# Designing a nanobody against the YcgL domain-containing protein COC09_02890

Target, from a Gammaproteobacteria bacterium: MTTQTERTCEIYRCSYKEGMYLYIDKKDKLDDLPDALKKKIGQPELSMTLTITAETKLANANPKAILAALDTQGFYLQMPINPIDYMQEVNEQNYFLGKESG

Starting nanobody, numbered sequentially along the chain: QVQLQESGGGLVQAGGSLRLSCAASGGKVSDYTWGWFRQAPGKEREFVAASAGIRGKTYYADSVRGRFTISRDNAKNTVYLEMNSLKPEDTAVYYCAAVDILVLFSLSPEGYSFWGQGTQVTVSS

Backbone model:
């Protein structure tokens, strides 16, 4: 089993850029994050704690991508919305889901 | 930029053990995802092991799983590959590789930005 079906996450608003959010597993600690990630996010402020499953409905984020990143990278970094970038992200995710074999 | 130097290679009899070291300078081990790759004469560079993400989750090629162990030592700023139960087919030049922790994990050599010069491991029958 390479990916958990659900995770309880802390979601932080990141001061480096408006609209940037950091997701980490609740069991992990901000102080233990690598310096490179700390520099990238600036000052994090806890926004919410949420249990995420593949079916969780999230604005501007794919829960399956979040769960995969938490399994491999140990964090997920949600970037600010740009309408053009958002449309490209959604289309790419739908394309891959449509293929399933890949 | 991080610079990598491998050491610990050498000649060993089949069934023996070696520990490879990858000393990092100009960057912290905790800021990168790490991989070990190897290349035998006439073959493409192949994935051996990785320590990925903020928790250092480990990944291994099927051919080495159970025999090799990748690890990090943040205090010594060094990444290791412990190789046990060595076989002649493990003979290769071994490379350590790194990529920024922000980059998505990959098993492919193309997913890594920084490479050491390699250390030879030769396993005799």
């Amino acid at each position: 089993m390479t990916t958990q079906t659900e995770r309880t996450c802390e979601i932080y608003r990141c001061s480096y850029k408006e609209g940037m959010y950091l997701y980490i597993d609740k069991k992990d600690k901000l102080d233990d994050l690598p310096d490179a990630l700390k520099k990238k996010i600036g000052q994090p402020e806890l926004s919410m704690t949420l249990t995420i499953t593949a079916e969780t409905k999230l604005a501007n984020a794919n829960p399956k991508a979040i769960l995969a990143a938490l399994d491999t990278q140990g964090f997920y970094l949600q970037m600010p919305i740009n309408p053009i970038d958002y449309m490209q992200e959604v289309n790419e995710q739908n394309y891959f889901l449509g293929k399933e074999s890949g | 930029q991080v610079q990598l130097q491998e050491s610990g290679g050498g000649l060993v009899q089949a069934g023996g053990s070696l520990r490879l070291s990858c000393a990092a300078s100009g960057g912290k081990v905790s800021d990168y995802t790490w991989g070990w790759f190897r290349q035998a004469p006439g073959k493409e560079r192949e994935f051996v092991a990785a320590s990925a993400g903020i928790r250092g989750k480990t990944y291994y090629a099927d051919s080495v799983r159970g025999r090799f162990t990748i690890s990090r030592d943040n205090a010594k700023n060094t990444v290791y590959l412990e190789m046990n139960s060595l076989k002649p087919e493990d003979t290769a030049v071994y490379y350590c590789a790194a990529v920024d922790i922000l980059v998505l994990f990959s098993l492919s050599p193309e997913g890594y930005s920084f490479w050491g010069q390699g250390t030879q491991v030769t396993v005799s029958s």

All structures and binding effects here are computational predictions; none was measured in a laboratory.

## 1. L102→P and L104→I

How does a nanobody with L102→P and L104→I in CDR3 stack up against the starting design, our first baseline?

Result: Far behind it in predicted binding. The baseline's L102 packs against target L37, K40 and F75, and its L104 against target Q73. The candidate cannot be placed reliably, perhaps because proline shortens that hydrophobic reach and constrains the loop.

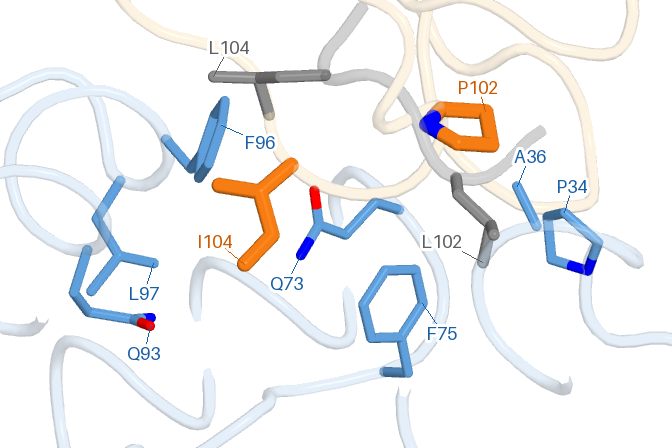
L102→P and L104→I with target P34, Q73 and F75, showing old side chains in gray, new ones in orange and the target in blue. These views use one predicted model apiece and draw its polar contacts as dashes; the text counts only contacts that most of the models share.

## 2. D31→R, I54→K and L104→Y

Is binding better after D31→R, I54→K and L104→Y?

Result: No, it is predicted to be far worse. In CDR1, D31 hydrogen-bonds to the backbone of target D35 and A36; in CDR2, I54 rests on target P34, G74 and F75. No convincing complex emerges. Positive charges plausibly suit neither spot, though the tyrosine may also contribute.

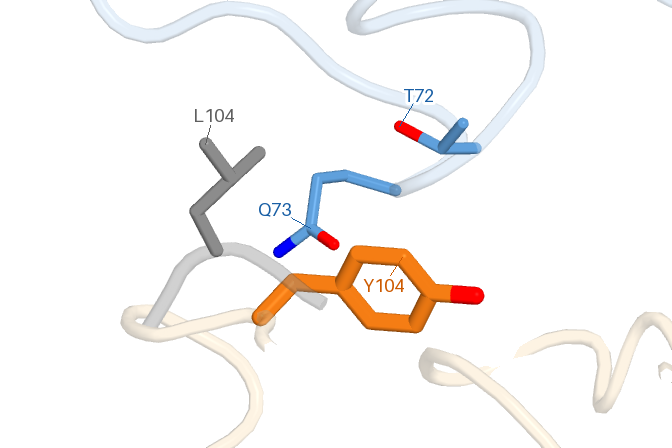
L104→Y overlaid on the baseline pose, beside target T72 and Q73.

## 3. L102→R and V103→P

Is binding preserved with L102→R and V103→P?

Result: No, predicted binding falls sharply. The pose is uncertain, but arginine would bring a positive charge toward target K40. Proline, lacking a backbone NH, could disrupt the hydrogen bond from V103's backbone to target Q73.

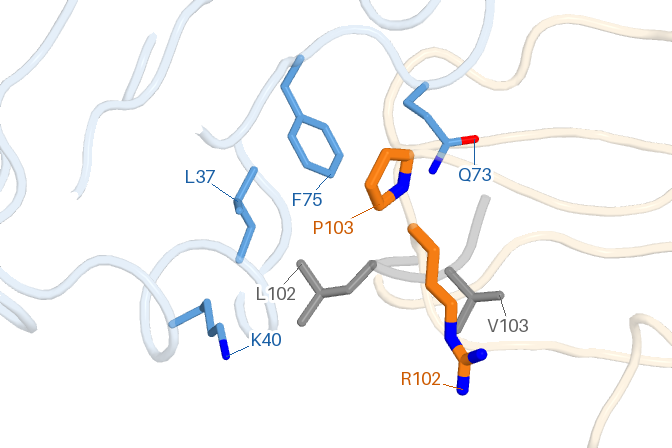
L102→R and V103→P overlaid on the baseline pose, with target L37, K40, Q73 and F75.

## 4. G53→S and R55→V

Do G53→S and R55→V in CDR2 weaken binding?

Result: Yes, greatly, in the prediction. G53 only grazes the target, while R55 forms a salt bridge with target D28 and a hydrogen bond to target L70's backbone. Valine's side chain can do neither, and losing glycine may strain the loop. No dependable pose distinguishes these explanations.

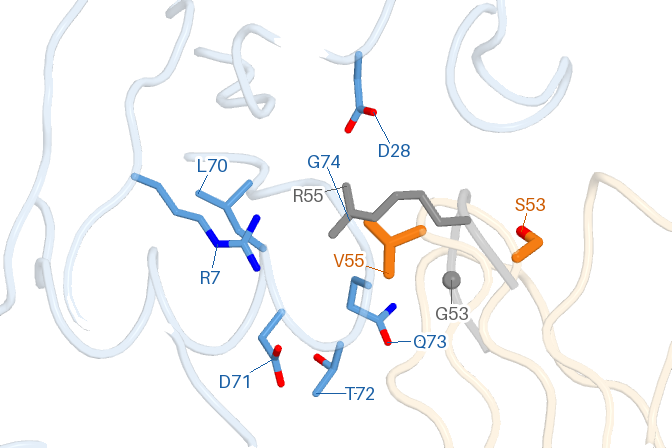
G53→S and R55→V overlaid on the baseline pose, near target D28, L70 and Q73.

## 5. D31→L, G53→D and I54→R

Which way do D31→L, G53→D and I54→R shift affinity?

Result: Downward; predicted affinity drops steeply. The binding arrangement is unresolved. Leucine cannot make D31's side-chain hydrogen bonds, and position 54 again offers a charge to a nonpolar patch, so either could be responsible, as could losing G53.

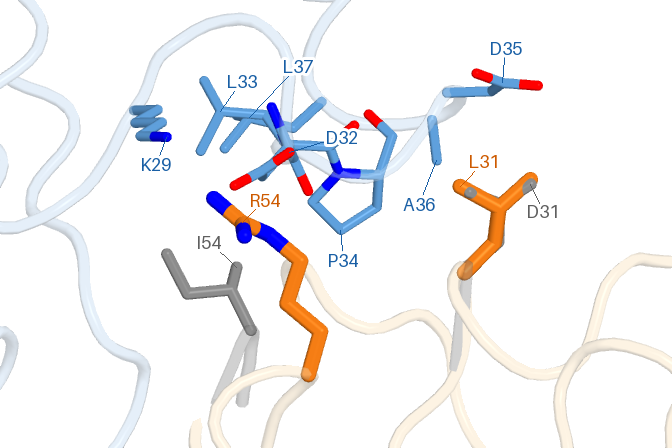
D31→L and I54→R overlaid on the baseline pose, along target P34, D35 and A36.

## 6. S30→V and L104→S

Do S30→V and L104→S make a better, worse or equivalent binder?

Result: A worse binder, as modelled. Position 30 skims target P34 with either side chain. The small S104 gives up most of leucine's contact with target Q73, and binder D31 stops packing on target D35. Which loss matters is unclear.

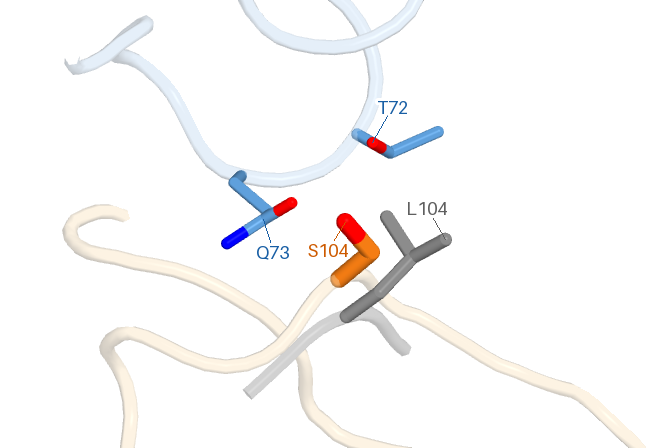
L104→S beside target T72 and Q73.

## 7. L102→A and L104→F

How does the candidate with L102→A and L104→F compare with the baseline?

Result: Behind it in predicted binding. A102 keeps target K40 but no longer reaches L37 or F75, and binder D31 loses its packing on target D35. F104 touches target A69 as well as Q73, apparently too little to make up for the lost hydrophobic contact.

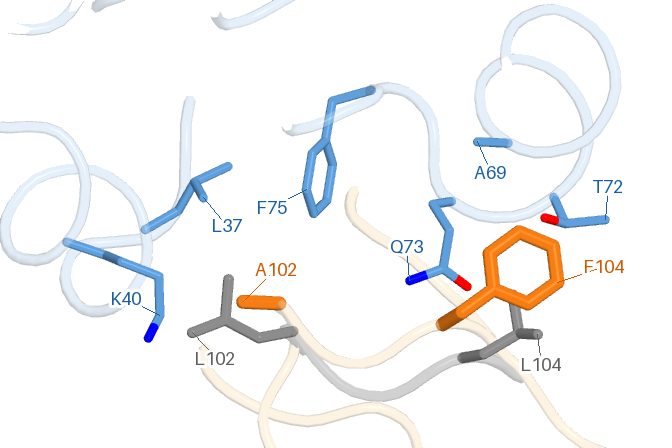
L102→A and L104→F among target L37, K40, A69, Q73 and F75.

## 8. D31→L, I101→Y and F105→I

Is binding better after D31→L, I101→Y and F105→I?

Result: No, computed binding is much worse. The baseline's I101 packs on target P34, and the backbones of I101 and F105 hydrogen-bond to target Q73. The candidate finds no trustworthy position. Tyrosine may crowd P34, and D31's polar group is again missing.

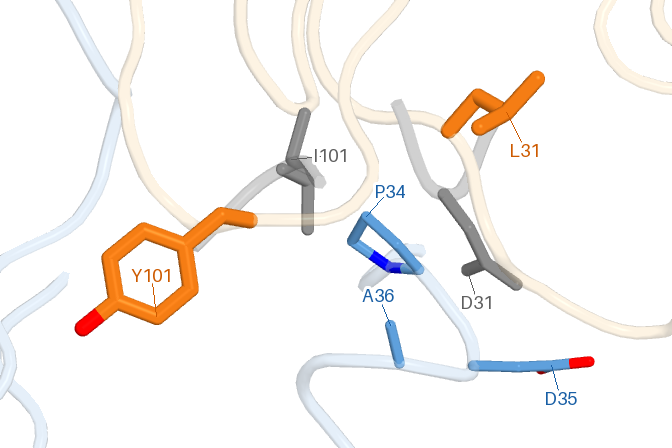
I101→Y and D31→L overlaid on the baseline pose, with target P34, D35 and A36.

## 9. R55→N and L104→R

Does binding survive R55→N and L104→R?

Result: It is predicted to improve, and this becomes the baseline. R55 paired with target D28 but also sat near the positive target R7. Neutral N55 hydrogen-bonds to D28 without that repulsion, which may outweigh the lost salt bridge and bond to target L70. R104 merely brushes target Q73, so close packing there seems dispensable.

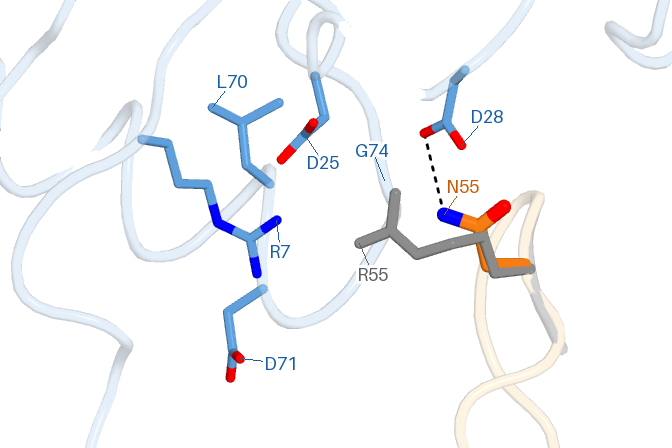
R55→N among target R7, D28 and L70.

## 10. I54→T and N55→K

Do I54→T and N55→K weaken binding?

Result: Yes, the prediction says they do. K55 restores both the salt bridge to target D28 and the like charge near target R7. T54 adds a hydrogen bond to target Q73's backbone but loses packing on G74. The renewed repulsion or the less hydrophobic side chain could explain the decline.

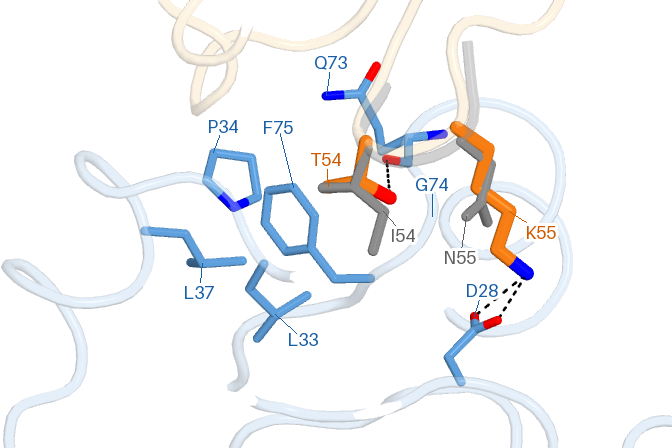
I54→T and N55→K with target D28, P34, Q73, G74 and F75.

## 11. D31→K and L102→D

In which direction do D31→K and L102→D move affinity?

Result: Downward; expected affinity drops a long way. Both new charges look complementary to target D35 and K40, yet no credible complex forms. D31's hydrogen bonds and L102's nonpolar packing probably matter more than charge matching.

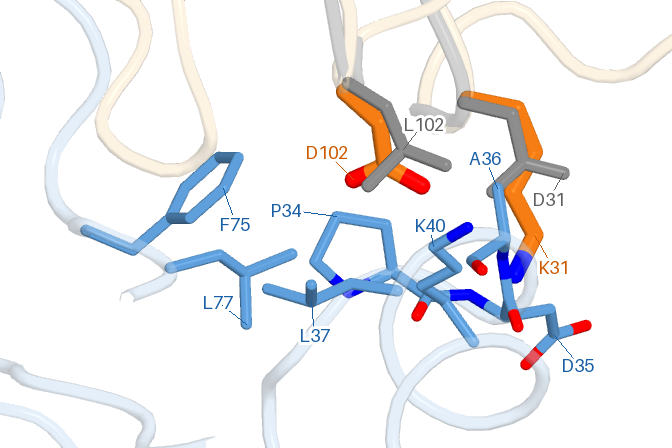
D31→K and L102→D overlaid on the baseline pose, near target D35, L37, K40 and F75.

## 12. N55→H, V103→E and F105→P

With N55→H, V103→E and F105→P, is the binder better, worse or equivalent?

Result: Better, by prediction, and all three changes carry forward. H55 keeps the hydrogen bond to target D28, and E103 the backbone bond to target Q73. The pose shifts, and P105 packs on target Q73 and Y95 where F105 lay against T72. The new fit may help, but no single change can be credited.

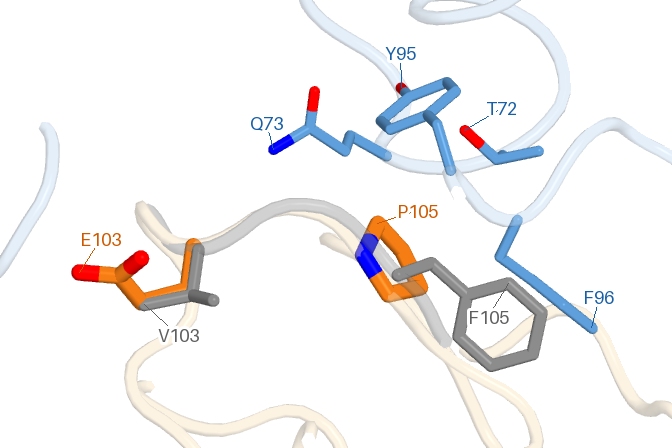
F105→P and V103→E near target T72, Q73 and Y95, with the old binder laid onto the new pose.

## 13. T58→L and Y59→P

How does the candidate with T58→L and Y59→P in CDR2 fare against the baseline?

Result: Far behind in modelled binding. T58 has no consistent target contact, while Y59 packs on target G98. The candidate's placement is unreliable; proline would remove the aromatic ring and might distort the strand supporting CDR2.

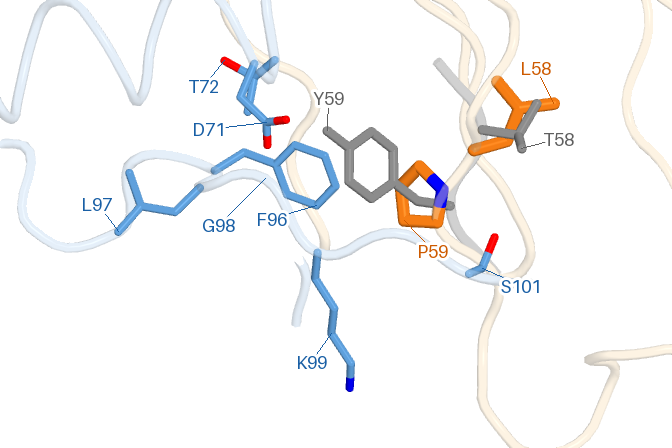
T58→L and Y59→P overlaid on the baseline pose, near target D71, T72 and G98.

## 14. A52→E and L107→F

Is binding better after A52→E and L107→F?

Result: Not better; predicted binding is about unchanged, and the baseline stays. In a shifted pose, E52 packs on target T72, while F107 loses leucine's contact with target F96. Elsewhere the nanobody gains packing on target L33, D35 and T72 but loses contacts with L37 and Q73. The trades seem to cancel.

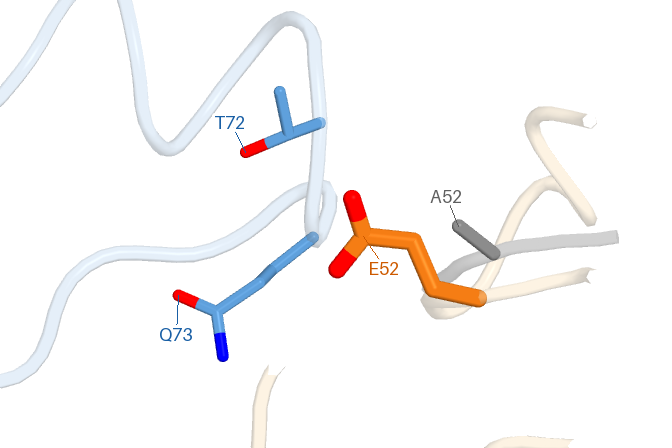
A52→E beside target T72 and Q73.

## 15. A52→I and D100→S

Is binding maintained with A52→I and D100→S?

Result: Maintained and improved in the prediction, giving a new baseline. I52, like alanine, scarcely meets target T72, and position 100 in CDR3 has no lasting target contact before or after. Binder K57 gains a hydrogen bond to target D71's backbone, while L102 loses target F75. These contacts do not clearly explain the gain.

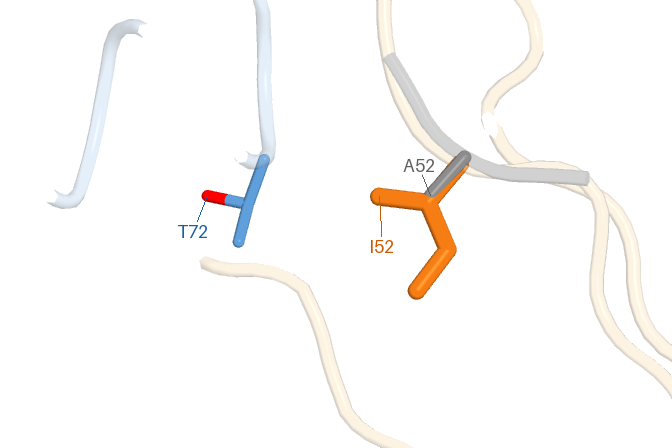
A52→I beside target T72.

## 16. S30→I, D31→N and H55→N

Do S30→I, D31→N and H55→N weaken binding?

Result: Yes, computed binding is weaker. I30 remains marginal at target P34. N31 keeps the bonds to the target backbone and removes the like charge beside target D35, but loses packing there. N55 now fails to hydrogen-bond to target D28, a plausible cost.

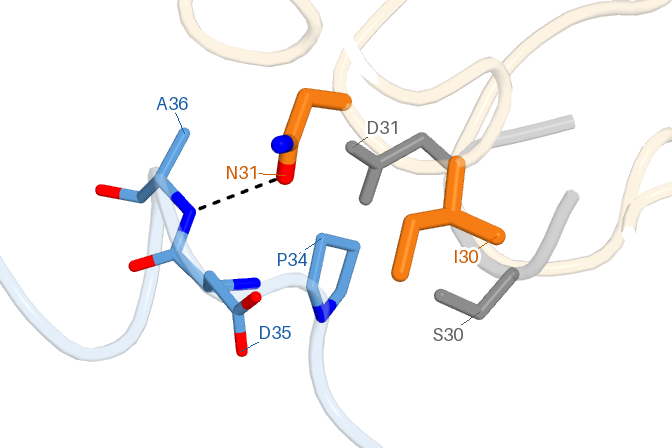
D31→N and S30→I with target P34, D35 and A36.

## 17. D31→Y and K57→F

Where do D31→Y and K57→F take affinity?

Result: Downward; predicted affinity falls heavily. No well-defined pose remains. Phenylalanine cannot reproduce K57's salt bridge and hydrogen bond to target D71, and tyrosine is probably too bulky for D31's place against the target backbone.

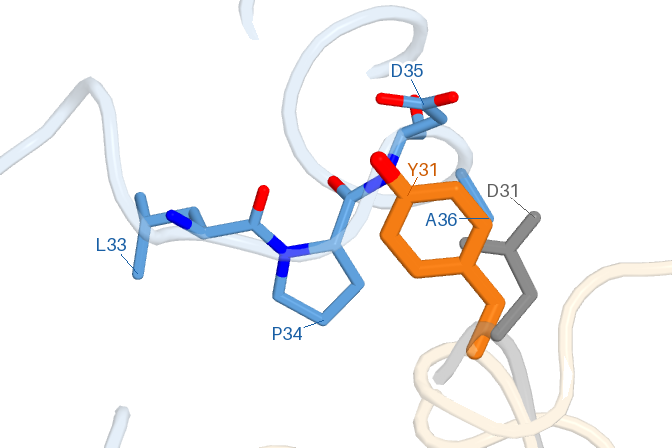
D31→Y overlaid on the baseline pose, along target P34, D35 and A36.

## What this target wants

The best design is candidate 15, carrying A52→I, R55→H, D100→S, V103→E, L104→R and F105→P. It is predicted to bind far better than the start, with a confidently modelled interface.

Final sequence: QVQLQESGGGLVQAGGSLRLSCAASGGKVSDYTWGWFRQAPGKEREFVAASIGIHGKTYYADSVRGRFTISRDNAKNTVYLEMNSLKPEDTAVYYCAAVSILERPSLSPEGYSFWGQGTQVTVSS

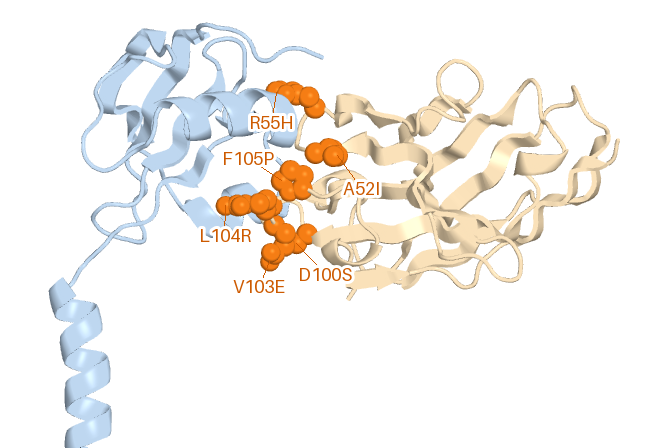
The final complex, with the target pale blue, the nanobody pale orange and side chains that differ from the start as orange spheres.

The predictions favor aliphatic side chains at binder positions 54, 101 and 102: I54 on target P34, G74 and F75, I101 on P34, and L102 on L37 and K40. Target Q73 is the hub, hydrogen-bonded by the backbones of binder 54, 101 and 103 and packed by P105.

Around this core they favor aspartate at binder 31 for the backbone of target D35 and A36, and lysines at 28 and 57 for target D35 and D71, although K28 was never varied. Binder 55 seems best served by histidine or another largely neutral group that bonds to target D28 without repelling R7. Binder 103 and 104 tolerate charge.

The predictions argue against charge at binder 54 or 102, shrinking 102, replacing D31 or G53, and proline at 59, 102 or 103. Every candidate combined changes, so each preference is an inference.